Q: What surface of the target does the binder cover?

A: A mostly beta-strand face of an Actinomycetaceae protein containing the ATP synthase F1 delta/epsilon N-terminal domain, with greasy side chains bordered by charged ones. The binder is a nanobody. All structures and binding outcomes here are computed, not measured.

Q: Both chains are numbered sequentially, without antibody numbering.

Target: MLDVNVVSRTESIWSGTASLVAAPSIDGEIGILPGRQPLLAAMARGTVRVKNGDSLVKEVKVLRGLISVDSDMVTILIDELDKN

Starting nanobody: QVQLQESGGGLVQAGGSLRLSCAASGNISSINIMGWYRQAPGKEREFVAGIHRSLTVYADSVKGRFTISRDNAKNTVYLQMNSLKPEDTAVYYCAAYDRSIPKAYWGQGTQVTVSS

How does binder His52 to Asn, in CDR2, alter recognition?

A: Predicted recognition improves. His52 rests on target Leu40 and hydrogen-bonds to Asp70. Asn keeps Leu40 but bonds to Ser68 and the Leu39 backbone instead, suggesting that a compact amide fits better. This becomes the working design.

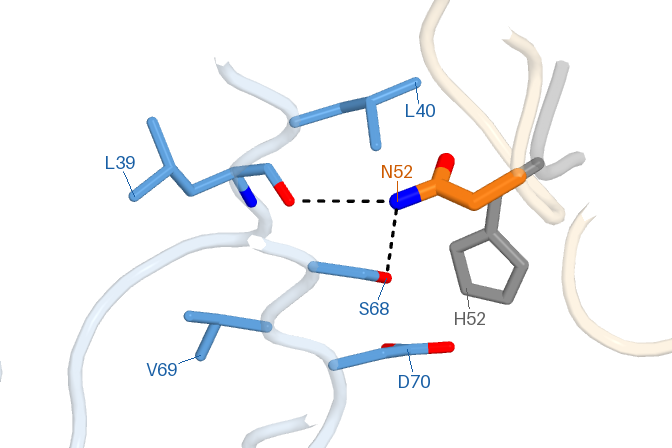
His52 to Asn near target Leu39, Leu40, Ser68 and Asp70, with the old side chain gray, the new orange and target residues blue. Only one of the repeated predictions is pictured each time, with dashes for its possible hydrogen bonds; the discussion ignores those that don't recur across predictions.

Q: What is the binding consequence of Leu55 to Tyr, also in CDR2?

A: Reduced binding is predicted. Leu lies across target Pro38, Leu39 and Leu40. Tyr gains a hydrogen bond to the Pro38 backbone but leaves the leucines, probably a poor trade.

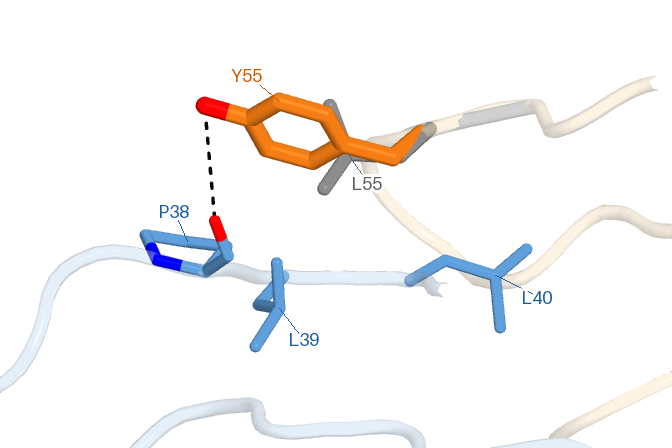
Leu55 to Tyr beside target Pro38, Leu39 and Leu40.

Q: Is Ser54 to Gly with Val57 to His, in that loop, beneficial, detrimental or neutral?

A: Strongly detrimental, the prediction says. Ser54 only grazes target Pro38, while Val57 sits against Leu40. The mutant cannot be placed reliably on the target, so contacts cannot explain the loss.

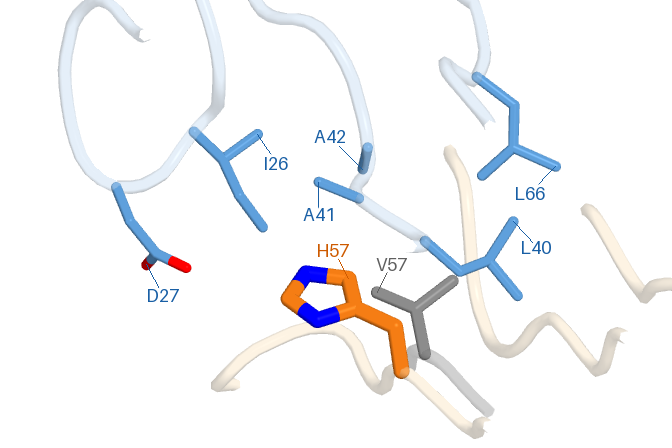
Val57 to His near target Leu40, Ala41, Ala42 and Leu66.

Q: Does Tyr97 to Ile, in CDR3, improve recognition?

A: No, predicted recognition is about the same. Ile keeps target Leu77 and adds Thr75, while binder Ile33 loses Leu77, so the changes may cancel. Tyr stays.

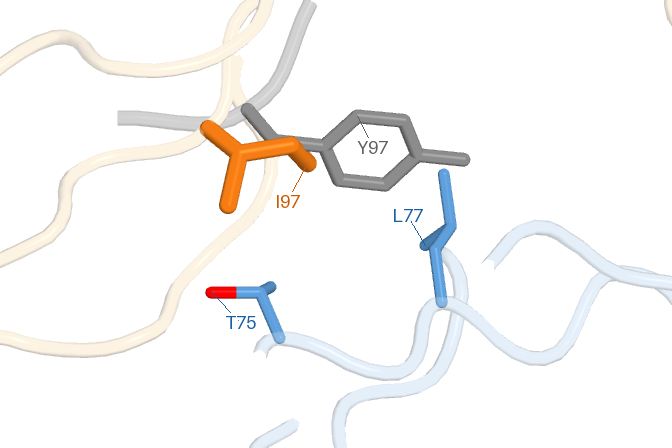
Tyr97 to Ile beside target Thr75 and Leu77.

Q: How does Ala104 to Met, also in CDR3, affect recognition?

A: It improves in the model. Ala hardly reaches target Ser8 and Arg9, whereas the long, flexible Met meets Arg9 and Leu77, plausibly filling spare room. Binder Arg45 also gains a backbone hydrogen bond with Arg9, though binder Tyr37 stops leaning on Asp79. Met104 joins the working design.

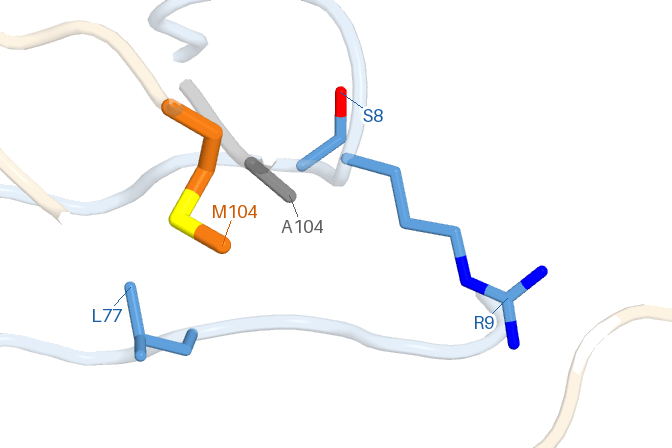
Ala104 to Met near target Ser8, Arg9 and Leu77.

Q: What follows from Asn52 to Ser with Met104 to Ala?

A: Weaker predicted binding. Ser keeps target Leu40 but loses the bonds to Leu39 and Ser68, and Ala gives up the packing on Arg9 and Leu77. Both shortenings may contribute.

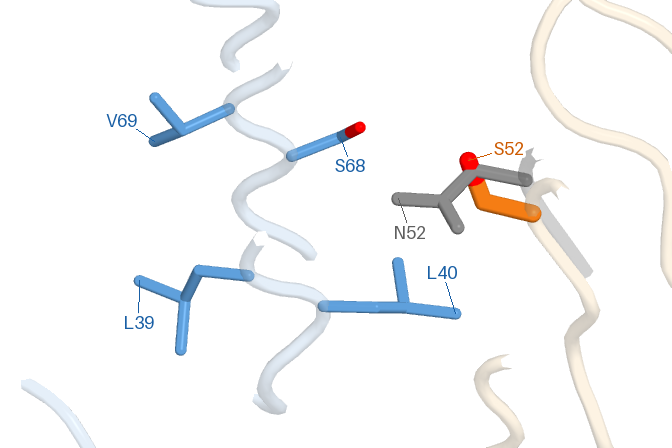
Asn52 to Ser near target Leu39, Leu40 and Ser68.

Q: Which label suits Ile51 to Met, in CDR2?

A: Neutral, by prediction. Either side chain merely brushes target Leu40, so little changes and Ile stays.

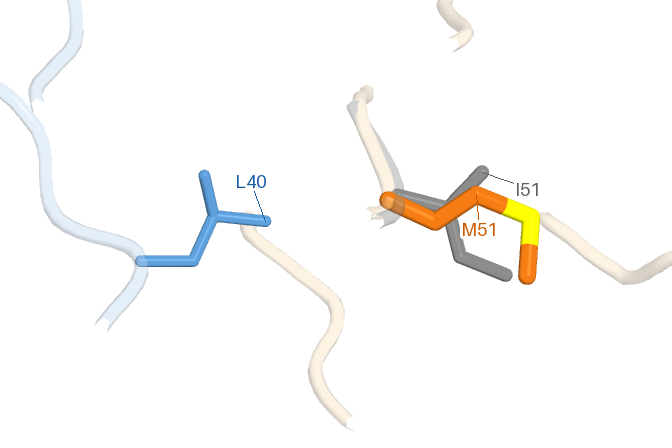
Ile51 to Met near target Leu40.

Q: Is recognition better with neighbouring Gly50 changed to Glu?

A: No, it is predicted to be far worse. Gly scarcely contacts target Leu40, while Glu presses against Leu66. A charged group crowded against greasy surface is a likely cost.

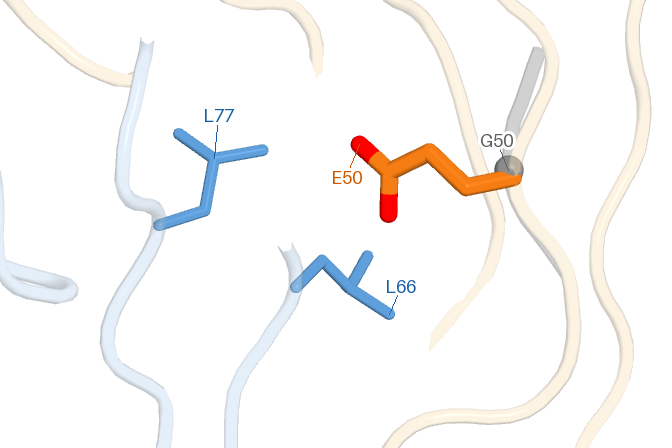
Gly50 to Glu near target Leu66 and Leu77.

Q: How does recognition respond to Arg53 to Asn with Leu55 to Tyr, both in CDR2?

A: It worsens in the prediction. Arg53's salt bridge to target Asp70 becomes a hydrogen bond, and Tyr55 touches Pro38 and Leu39 but misses Leu40. Tyr55 is already unfavourable alone, so Asn53's share is unclear.

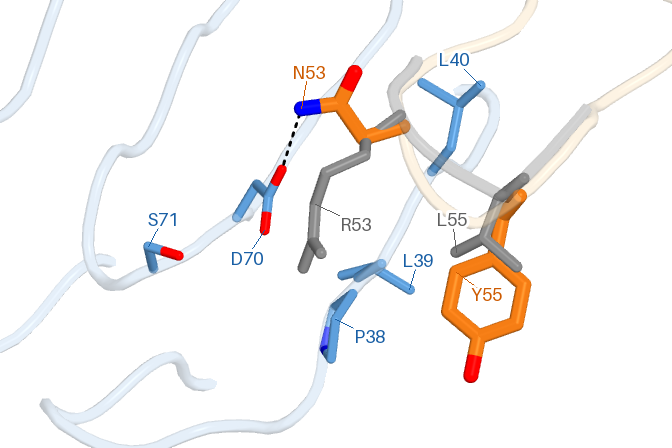
Arg53 to Asn and Leu55 to Tyr near target Pro38, Leu39, Leu40 and Asp70.

Q: What do Leu55 to Glu and Tyr97 to Phe together mean for binding?

A: Enhanced binding is predicted. Glu55 still spans target Pro38, Leu39 and Leu40, presumably with its carbon stem. Phe97 keeps Tyr's contacts with Val7, Thr75 and Leu77 and adds Asn5. Elsewhere, binder Glu44 gains a salt bridge to Arg64, Arg53 bonds to Ser71, and Pro102 meets Asn5. Neither edit can take sole credit, and both enter the working design.

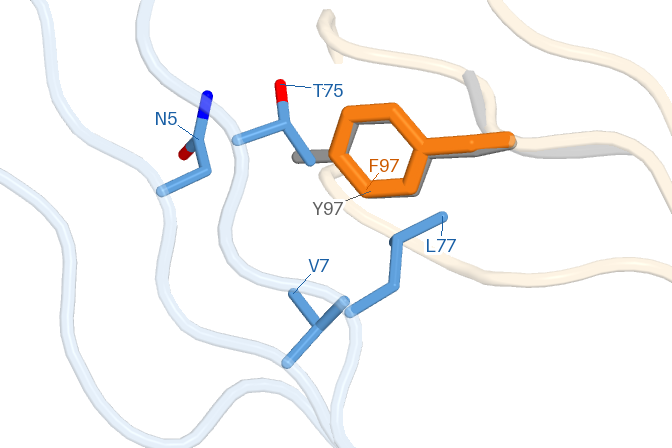
Tyr97 to Phe among target Asn5, Val7, Thr75 and Leu77.

Q: How would you label Glu55 to Trp with Val57 to Tyr?

A: Highly detrimental, as modelled. Trp bonds to the target's Pro38 backbone but loses Leu40. Tyr extends beyond Val's Leu40 and Ala41 to Ala42 and Leu66. The rings may be too bulky together, despite that added reach.

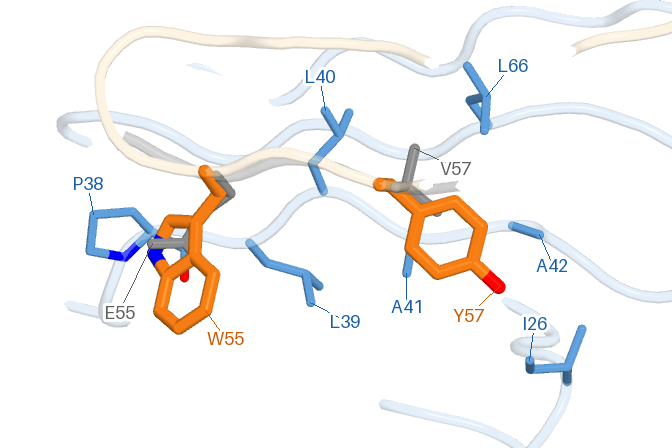
Glu55 to Trp and Val57 to Tyr along target Pro38 to Ala42 and Leu66.

Q: Does Glu55 to Thr improve recognition?

A: No, predicted recognition worsens. Thr keeps target Leu39 and Leu40 but seems too short for Pro38. Binder Asn52 also loses its hold on Leu39 and Leu40, and Met104 leaves Arg9.

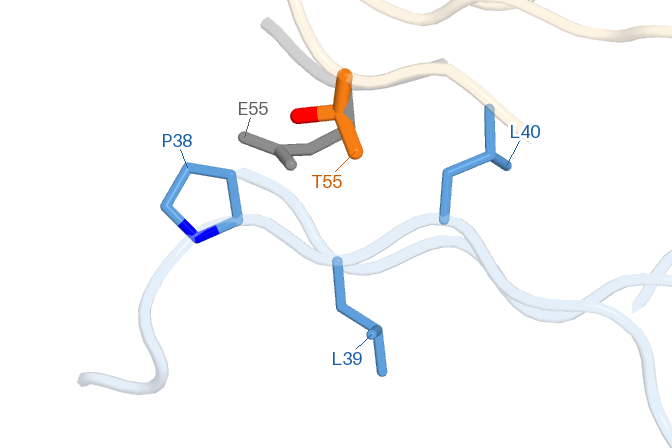
Glu55 to Thr beside target Pro38, Leu39 and Leu40.

Q: How does Arg53 to Asn with Met104 to His change recognition?

A: Predicted recognition falls sharply. Asn still contacts target Asp70 but loses the salt bridge and the Ser71 bond. His retains Arg9 and Leu77 and adds a bond to the Ser8 backbone. The lost charge pairing may matter, but the edits' effects cannot be separated.

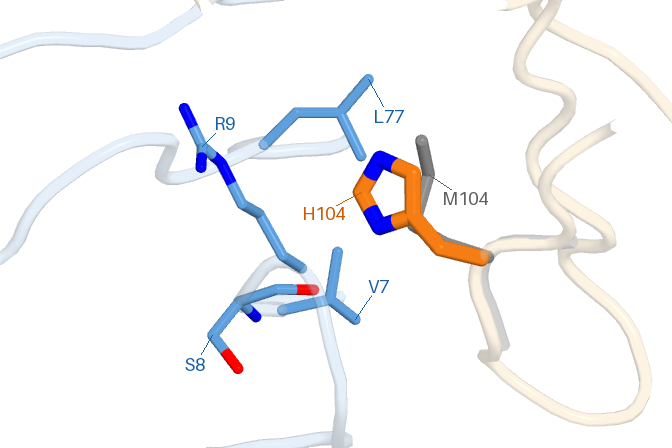
Met104 to His near target Ser8, Arg9 and Leu77.

Q: What is the consequence of Arg99 to Phe, in CDR3?

A: Computed binding is essentially unaltered. Both residues lie against target Met73. The binder's Glu44 salt bridge, Arg53's bond to Ser71 and Met104's contact with Leu77 all disappear, and the contacts do not explain why this costs so little. Arg stays.

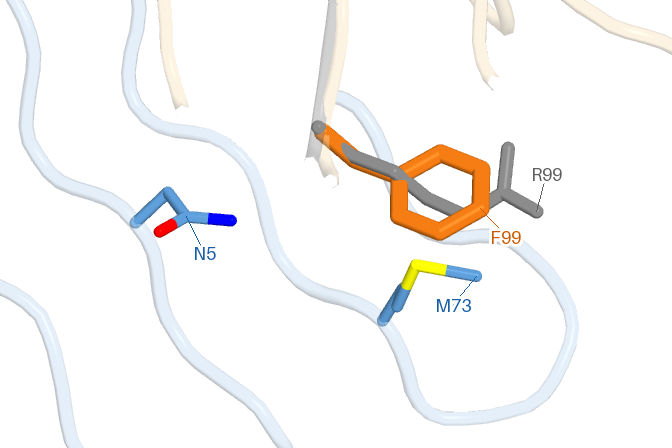
Arg99 to Phe near target Asn5 and Met73.

Q: Is returning Asn52 to His beneficial, detrimental or neutral?

A: Detrimental, in the model. His bonds to target Ser68 and touches Asp70, but gives up Leu40 and the Leu39 backbone bond. Binder Glu55 also loses Leu39. Again, the amide appears to anchor this loop better.

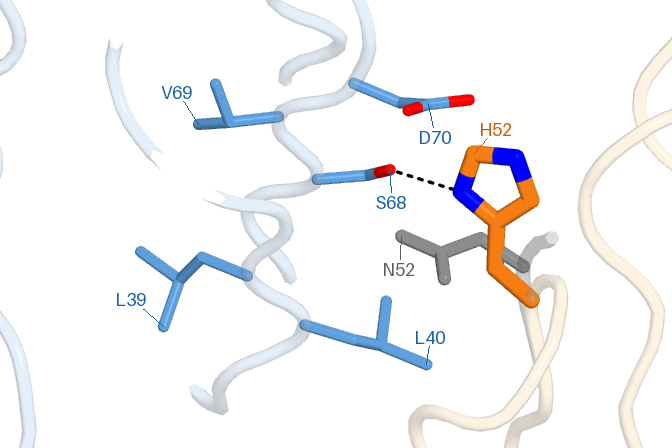
Asn52 to His near target Leu39, Leu40, Ser68 and Asp70.

Q: Does Asn52 to Asp with Val57 to Ala help recognition?

A: No, it is predicted to worsen greatly. Asp keeps target Leu40 and Ser68, but lacks the amide hydrogens to donate to the Leu39 backbone and puts negative charge near Asp70. Ala still touches Leu40 and Ala41. Repulsion is a plausible cause, though the smaller Ala may contribute.

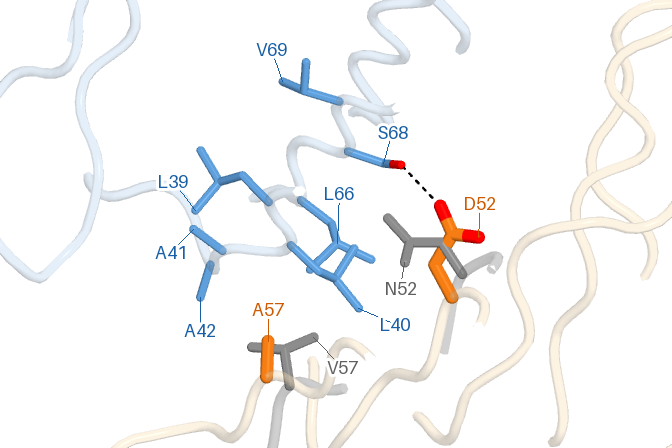
Asn52 to Asp and Val57 to Ala near target Leu39, Leu40, Ala41 and Ser68.

Q: Which design comes out best overall?

A: The one carrying His52 to Asn, Leu55 to Glu, Tyr97 to Phe and Ala104 to Met. It is predicted to bind far better than the start, with a confidently modelled interface.

Final nanobody: QVQLQESGGGLVQAGGSLRLSCAASGNISSINIMGWYRQAPGKEREFVAGINRSETVYADSVKGRFTISRDNAKNTVYLQMNSLKPEDTAVYYCAAFDRSIPKMYWGQGTQVTVSS

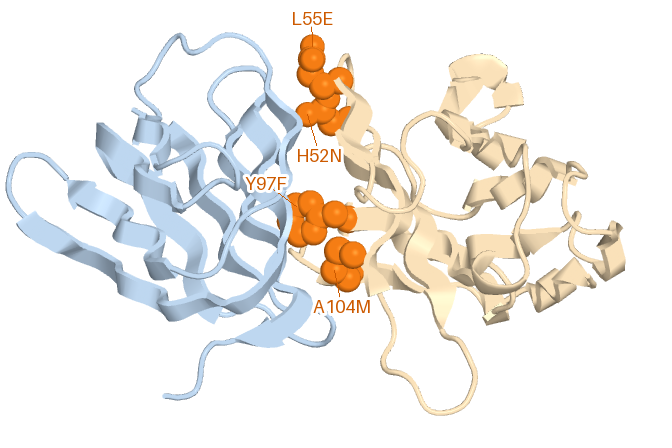
The final complex, with the target pale blue, the binder pale orange and the side chains that differ from the start as orange spheres.

Q: What does this target want from a binder?

A: In CDR2, the predictions favor a neutral amide at binder position 52, linking target Ser68 and the Leu39 backbone. Position 55 suits Leu or Glu, which span Pro38 through Leu40. Arg53 against Asp70 and Val57 against Leu40 look worth keeping, though neither is changed alone.

In CDR3, they favor a hydrophobic residue at 97, over target Thr75 and Leu77, and Met at 104, reaching Arg9 and Leu77. Binder Ile33, Phe47 and Trp106 add support on Leu77, Leu66 and Arg9 respectively, while positions 51 and 99 tolerate the swaps tried.

The predictions disfavor Glu at 50, His at 52, and Tyr or Thr at 55. Judging from paired edits, an acid at 52 and rings at 57 are also best avoided. An extra hydrogen bond seems a poor bargain here when it costs the packing on target Leu39 and Leu40.